# Varying a nanobody against ribosomal protein bS20

A site made of two helix ends and a short loop offers a binder an awkward mixture: exposed backbone, polar and charged side chains, and only modest hydrophobic surface. Covering it displaces water from polar groups, which then need new partners. This is the problem posed by small ribosomal subunit protein bS20 from Halomonadaceae, and the binder here is a nanobody of 121 residues. None of these nanobodies has been made or assayed; all structures and binding effects are computed.

Target sequence: MANSKQARKRARQSEARRVLKSSQRSMARTFVKRVLKAIQTGDHSVAMTEFKKAQPVIDRIADKNVIAKKKAARIKSRLNARIKSLAA

Starting nanobody: ELQLVESGGGLVQAGGSLTVSCAASGSVSSILRMGWSRQAPGKERELVAEIFNDGKINYADTVKGRFTISRDNAKNTLYLQMNSLKPEDTAMYYCAALLWRKSDRLSQMYWGQGTQVTVSG

Folding the sequences together gives this model.
Amino acid sequence: MANSKQARKRARQSEARRVLKSSQRSMARTFVKRVLKAIQTGDHSVAMTEFKKAQPVIDRIADKNVIAKKKAARIKSRLNARIKSLAA
Amino acid sequence: ELQLVESGGGLVQAGGSLTVSCAASGSVSSILRMGWSRQAPGKERELVAEIFNDGKINYADTVKGRFTISRDNAKNTLYLQMNSLKPEDTAMYYCAALLWRKSDRLSQMYWGQGTQVTVSG
Repeated sequence: MANSKQARKRARQSEARRVLKSSQRSMARTFVKRVLKAIQTGDHSVAMTEFKKAQPVIDRIADKNVIAKKKAARIKSRLNARIKSLAA
Repeated sequence: ELQLVESGGGLVQAGGSLTVSCAASGSVSSILRMGWSRQAPGKERELVAEIFNDGKINYADTVKGRFTISRDNAKNTLYLQMNSLKPEDTAMYYCAALLWRKSDRLSQMYWGQGTQVTVSG
């Protein structure tokens, strides 16, 4: 009885965590997409502004192990290189 | 690749007007922005005006209200209409375009050879 009730509680908590991680990944992808869209305008200032908004979102999901820290670093590095090329 | 050729420079009296042009050829569909910069003898090159892929325009404070940038997409030609010219506007005027490269998803700036604008008086 107690083990069955505890098992159902843990199942609900596990599903809630899975839904939260999916939401966090989706939010990070939204911010990355905004940076990519800004890059396509050719405006370094606009792209840098969007990048500054995206960085803490990317960092937060890496800190929560939603994505690997190496993946988060690669995303930021690639975005930064593309933004830097706009200032050429 | 992209080629930029400026034309229309010359000698004009103070208070006069002049239009310079920049013909773009090559990978023109990959251009993210175009603009004009100028360099006077002994001075650093400075941005004069630029037009972005979305149509937004930016002017240097020193030329606002006197200069107008425009682009004719059918001719792939960039224009700078310069009115109320001052001796301080004397410079070599360079066309520039930022080209997006699909191969590495990075951008590169291309420059023309320049056209001389001299304002006397």

Residues are numbered sequentially along each chain, without an antibody numbering scheme. The site comprises target residues Ile39 to Asp43, where a helix runs into a loop, and Ala81 to Ala88, at the end of the chain. In the starting model, the nanobody's CDR2 loop meets the first stretch, CDR3 lies along the second, and CDR1 reaches both. Each candidate is compared with the current lead, which at first is the starting nanobody.

1. Leu32Phe changes a CDR1 leucine that rests against target Gln40 and Gly42. Predicted binding is greatly reduced, and the starting nanobody remains the lead. The candidate cannot be placed reliably on the target, so its contacts offer no explanation. One possibility is that the rigid ring fits poorly so close to the target backbone.

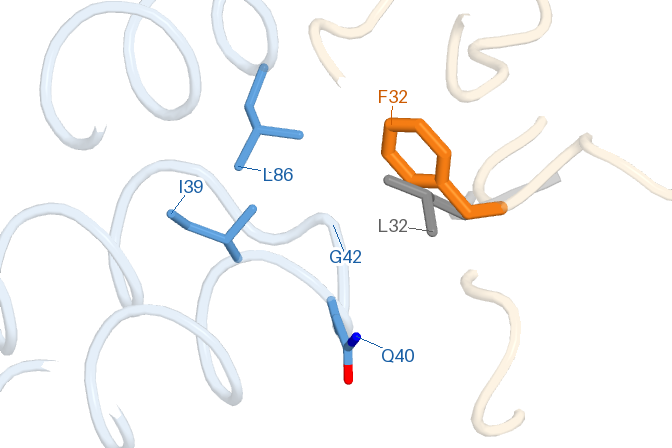
Leu32Phe near target Ile39, Gln40, Gly42 and Leu86, with the old side chain gray, the new one orange and target residues blue, as in all close-ups. Only one of the repeated predictions is pictured each time, with dashes for its possible hydrogen bonds; a bond that most other predictions lack is treated as absent in the text.

2. Asp54Thr replaces a CDR2 aspartate that only grazes target Thr41. Predicted binding is improved, and this candidate becomes the current lead. The new threonine settles against Thr41. A neutral side chain probably suits this spot because it is less costly to strip of water than a carboxylate.

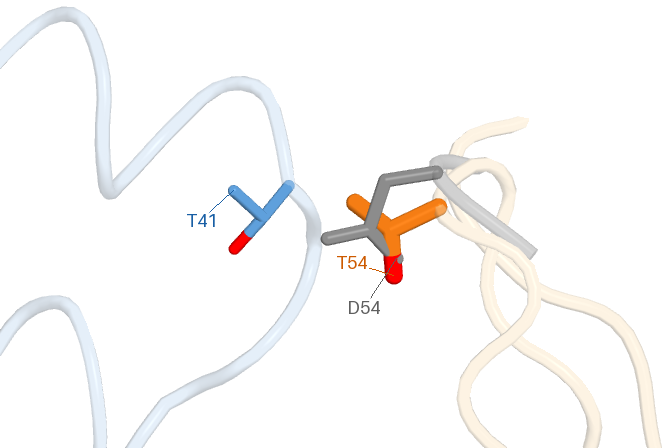
Asp54Thr beside target Thr41.

3. In CDR3, Leu98Phe alters a leucine in contact with target Leu86. The result is a large reduction in predicted binding, so Leu98 stays. No dependable model of the complex emerges. Both side chains are hydrophobic, which suggests that the trouble lies in size or shape.

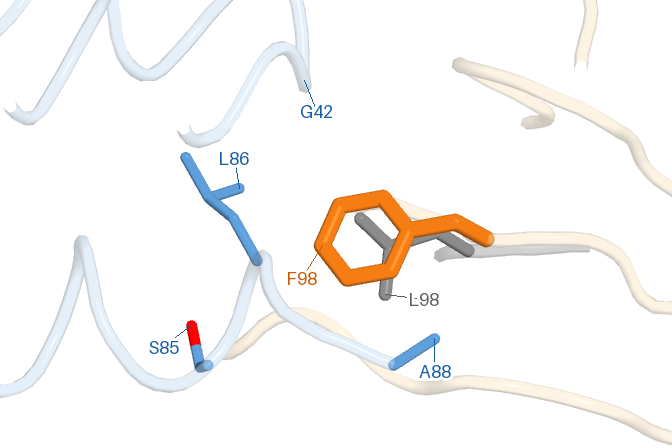
Leu98Phe with target Gly42, Ser85, Leu86 and Ala88.

4. Phe52Leu removes a CDR2 ring that lies over target Gly42 and Asp43. Predicted binding is reduced, and the mutation is dropped. Leucine still reaches Asp43 but not Gly42, and binder Leu32 loses its contact with target Gln40. Glycine leaves its backbone open to a flat neighbor, and a ring probably covers that surface better than a branched side chain.

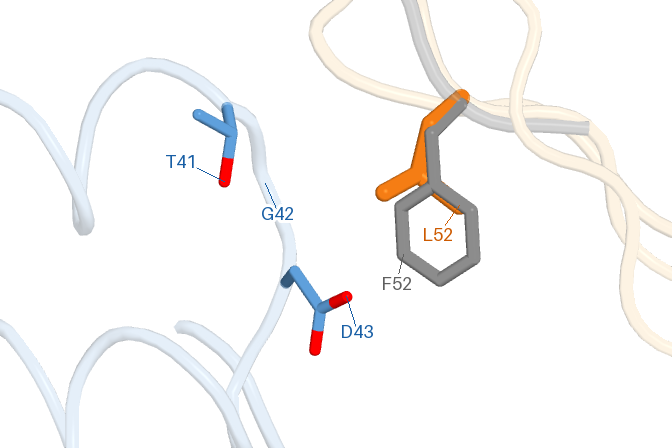
Phe52Leu with target Thr41, Gly42 and Asp43.

5. Arg33Glu reverses the charge of a CDR1 residue that hydrogen bonds to the backbone of target Gly42 and Leu86. Predicted binding is sharply reduced, and the lead keeps Arg33. The modelled placement is too uncertain to interpret. Arginine can donate hydrogen bonds to backbone carbonyls and glutamate cannot, so the mutation probably removes a link to both stretches of the site.

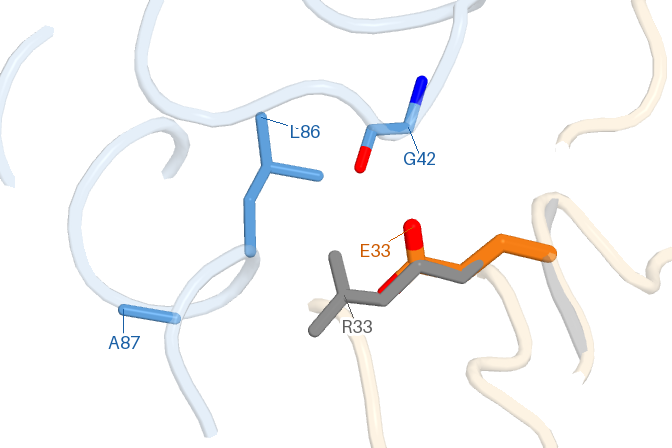
Arg33Glu laid onto the current lead's pose, with target Gly42, Leu86 and Ala87.

6. Met109Phe exchanges the CDR3 methionine that touches Ala88, the last target residue. This candidate shows reduced predicted binding and is set aside. The ring contacts both Ala87 and Ala88, but binder Asn53 loses the hydrogen bond it makes in the current lead to the backbone of target Gln40. A local gain may thus come at the price of a shift elsewhere in the interface.

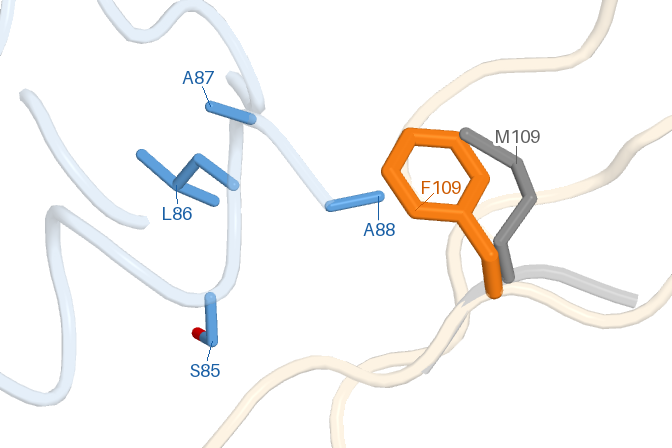
Met109Phe with target Ser85, Leu86, Ala87 and Ala88.

7. Asn53Ser shortens that same CDR2 asparagine, the partner of the target's Gln40 backbone. Predicted binding is essentially unchanged, and the lead retains Asn53. Serine only brushes target Gln40 and Thr41. The lost hydrogen bond apparently contributes little on balance, perhaps because water can take its place.

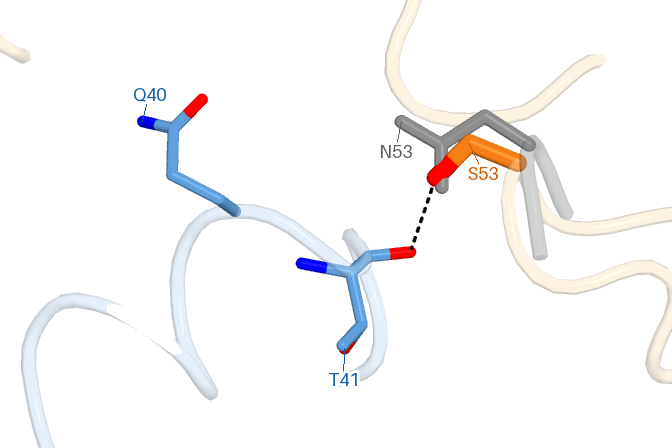
Asn53Ser beside target Gln40 and Thr41.

8. Trp100Gln replaces a bulky CDR3 tryptophan that leans on target Gln40. With glutamine, predicted binding is improved, and the current lead now carries Asp54Thr/Trp100Gln. Gln100 hydrogen bonds to Gln40, and binder Arg105 gains a backbone hydrogen bond to target Arg82. A flexible amide seems a better partner for the polar Gln40 than an indole, and it may also let CDR3 settle more favorably.

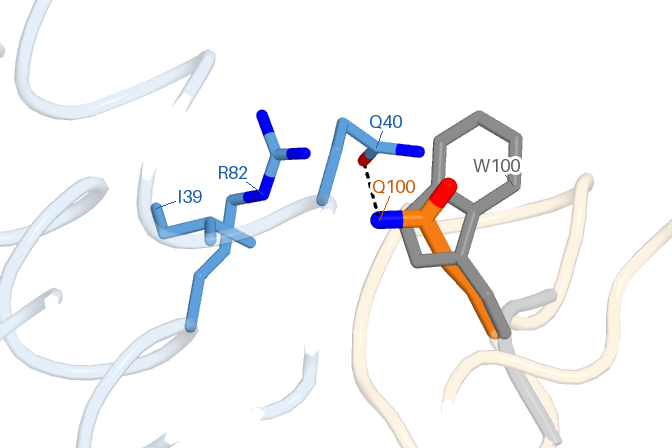
Trp100Gln with target Ile39, Gln40 and Arg82.

9. Lys56Arg changes the CDR2 lysine that forms a salt bridge with target Asp43. Predicted binding stays about level, so Lys56 is kept. Arginine makes the same salt bridge, which suggests that either positively charged group can serve here.

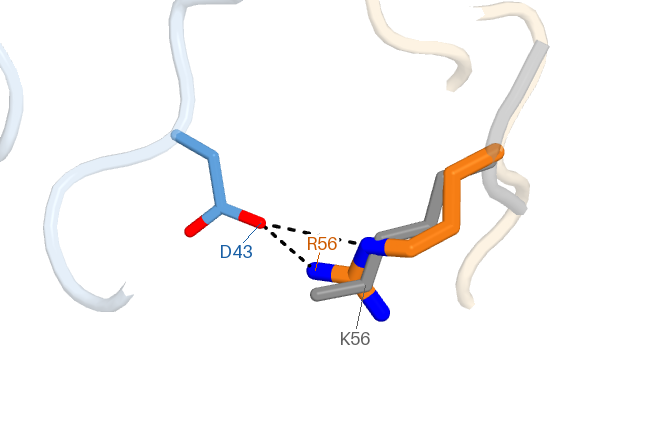
Lys56Arg beside target Asp43.

10. Asn53Thr puts a branched, hydroxyl-bearing residue in place of the asparagine, which in the current lead bonds to the backbone of target Gln40 and rests against Thr41. There is no appreciable change in predicted binding, and the lead stands. Threonine makes only glancing contact with those two residues. As with serine, a small polar side chain appears to be enough.

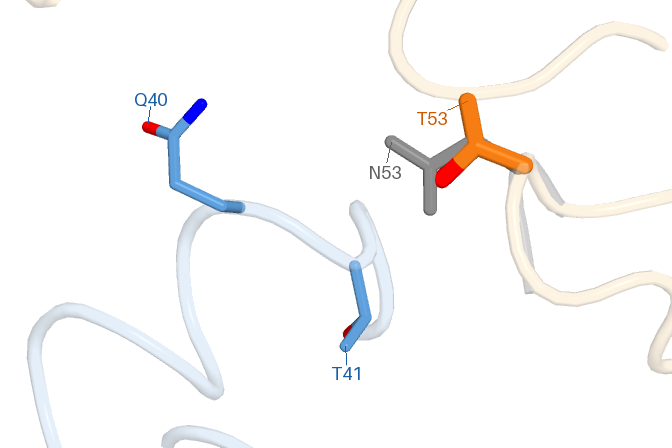
Asn53Thr beside target Gln40 and Thr41.

11. Leu32Tyr places a phenol ring where leucine meets target Gln40 and Gly42. Predicted binding is reduced by a wide margin, and Leu32 stays. Tyrosine keeps both contacts and adds target Leu86, which binder Ser107 now touches too. However, the hydrogen bonds from binder Gln100 to target Gln40 and from binder Arg105 to target Arg82 disappear. The extra bulk probably moves CDR3 out of register with its partners.

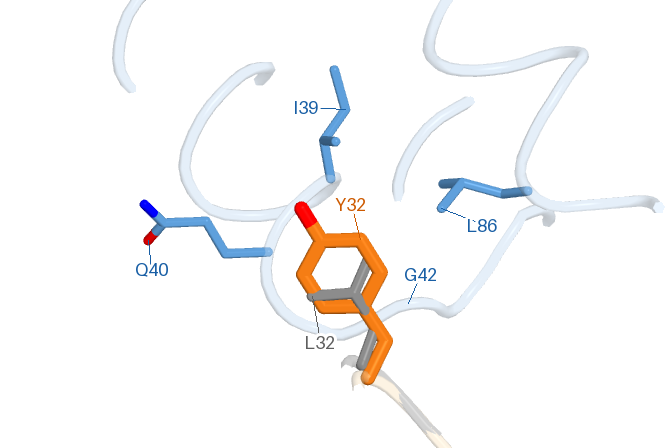
Leu32Tyr with target Ile39, Gln40, Gly42 and Leu86.

12. Leu32Arg swaps the same leucine, next to target Gln40 and Gly42, for a long, charged residue. Predicted binding is strongly reduced, and the mutation is not carried forward. There is no trustworthy arrangement of the complex to inspect. Arginine may be too large for this space, and partly burying its charge would add to the cost.

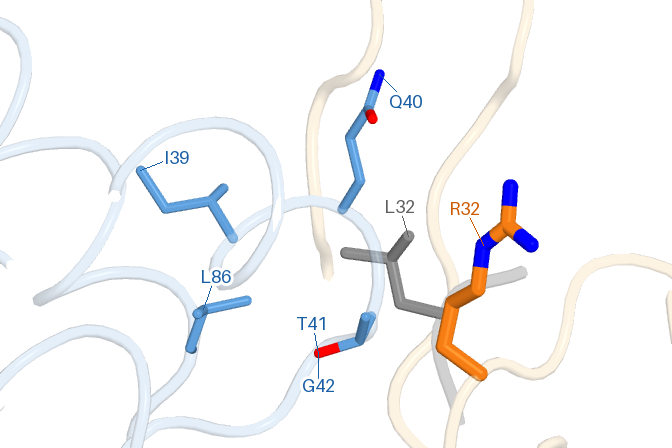
Leu32Arg with target Ile39, Gln40, Thr41, Gly42 and Leu86.

13. Thr54Ser takes a methyl group from the CDR2 residue lying against target Thr41. Predicted binding is improved, making this candidate the current lead. Serine preserves the contact, and neighboring binder Asn53 gains a hydrogen bond between its own backbone and that of Thr41. The smaller side chain plausibly lets the two backbones approach and pair.

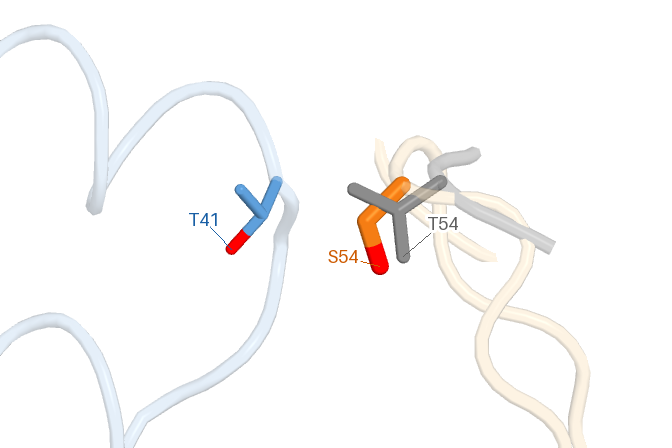
Thr54Ser beside target Thr41.

14. Phe52Ser trades the ring covering target Gly42 and Asp43 for a small hydroxyl side chain. A steep reduction in predicted binding follows, and Phe52 is retained. The model gives no clear placement for this candidate. Taken with the milder loss for leucine, the result suggests that the penalty grows as more of the ring's nonpolar surface is removed.

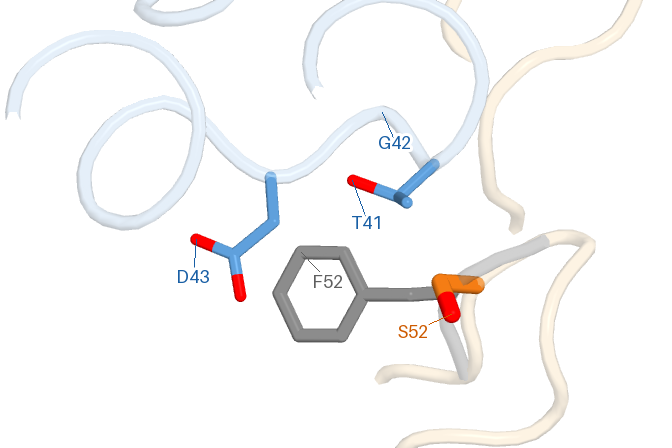
Phe52Ser laid onto the current lead's pose, with target Thr41, Gly42 and Asp43.

15. Leu32Phe returns, now in a lead containing Ser54 and Gln100, where the leucine still contacts target Gln40 and Gly42. Predicted binding is again greatly reduced, and the lead stands. This time the contacts can be read: the ring touches target Gln40, Gly42 and Leu86, while binder Gln100 loses its hydrogen bond to Gln40. Tyrosine breaks that bond too, pointing to ring bulk as the likely shared problem.

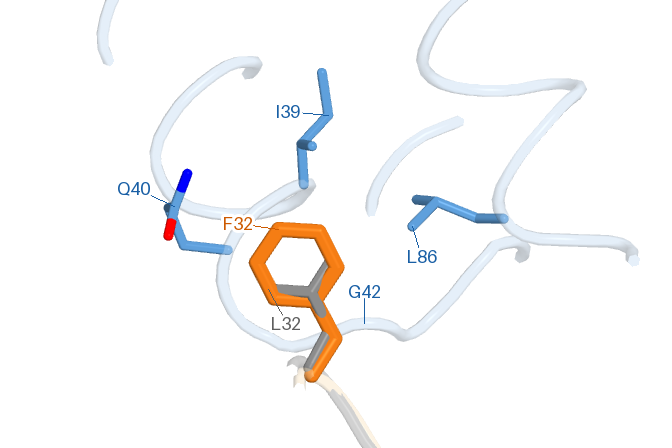
Leu32Phe with target Ile39, Gln40, Gly42 and Leu86.

16. Asn53Leu substitutes a nonpolar residue of similar size for the asparagine, which now touches target Thr41, pairs with it backbone to backbone, and bonds to the backbone of Gln40. Predicted binding is reduced, so Asn53 remains. Leucine keeps both Thr41 interactions but loses the bond to Gln40. Serine and threonine give up that bond without penalty in earlier leads, so its loss alone may not explain the result. Leucine may also shield the target backbone from water while offering it no partner.

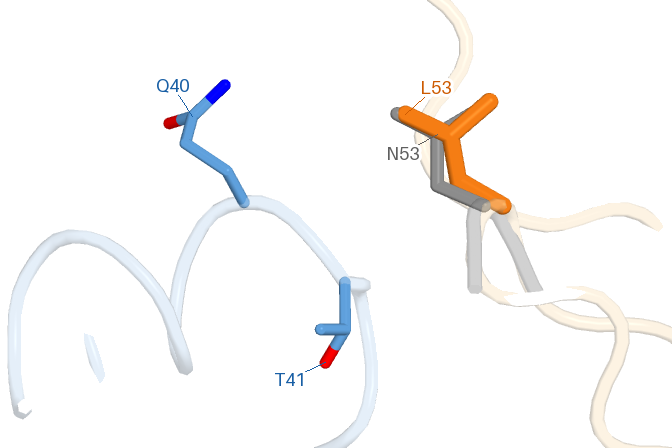
Asn53Leu beside target Gln40 and Thr41.

17. Gln100Tyr replaces the CDR3 glutamine that hydrogen bonds to target Gln40. The candidate has reduced predicted binding, and the lead keeps Gln100. Tyrosine scarcely meets Gln40, and the bond is gone. Although tyrosine has a hydroxyl, its rigid ring probably cannot position that group as glutamine positions its amide.

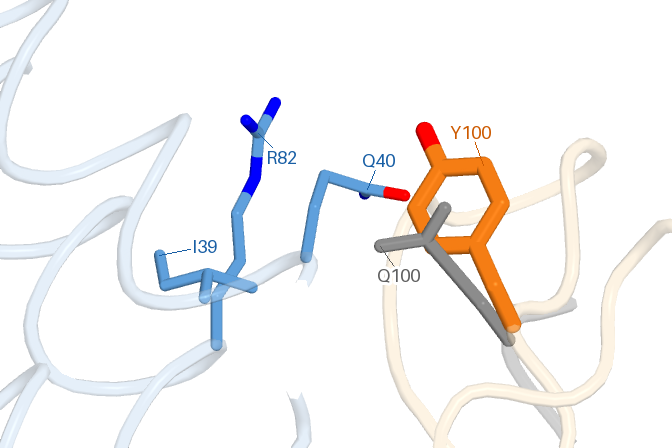
Gln100Tyr with target Ile39, Gln40 and Arg82.

The best design of the series is candidate 13, which differs from the start by Asp54Ser/Trp100Gln. Its predicted binding is greatly improved over the starting nanobody, and its interface is modelled with confidence.

Final nanobody: ELQLVESGGGLVQAGGSLTVSCAASGSVSSILRMGWSRQAPGKERELVAEIFNSGKINYADTVKGRFTISRDNAKNTLYLQMNSLKPEDTAMYYCAALLQRKSDRLSQMYWGQGTQVTVSG

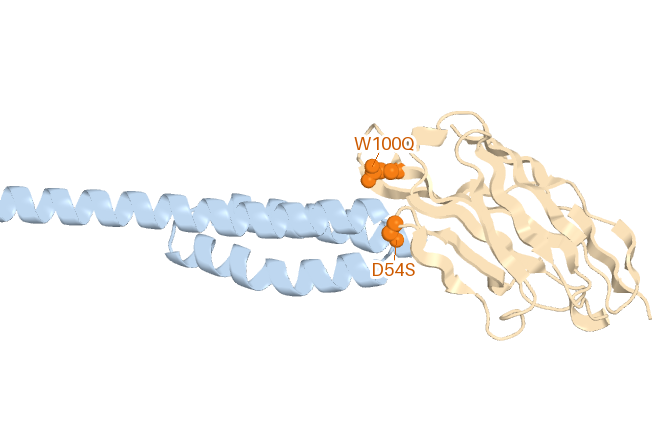
The whole final complex, with the target pale blue, the nanobody pale orange and the side chains changed by Asp54Ser/Trp100Gln as orange spheres.

For this target, the predictions favor an interface carried by binder Leu32, Arg33, Phe52 and Leu98. They prefer leucine at 32 against target Gln40 and Gly42, leucine at 98 against target Leu86, and an aromatic ring at 52 over target Gly42 and Asp43. At 33 they favor arginine, whose hydrogen bonds reach the backbone of both stretches of the site.

Around this core, the predictions favor polar side chains on the binder: a small, neutral serine at 54 beside target Thr41, and a glutamine at 100 to bond with target Gln40. Position 53 accepts asparagine, serine or threonine, and position 56 accepts lysine or arginine opposite target Asp43. Binder Arg105, Leu106 and Ser107 line the target's last helix, but they are not varied, so their preferences remain unknown.

The changes to avoid, by these predictions, are rings or arginine at 32, glutamate at 33, loss of the ring at 52, leucine at 53, phenylalanine at 98 or 109, and aromatic residues at 100. Larger side chains at 32 and 109 can touch more of this target and still reduce predicted binding, with hydrogen bonds lost elsewhere, so each mutation is best judged across the whole interface.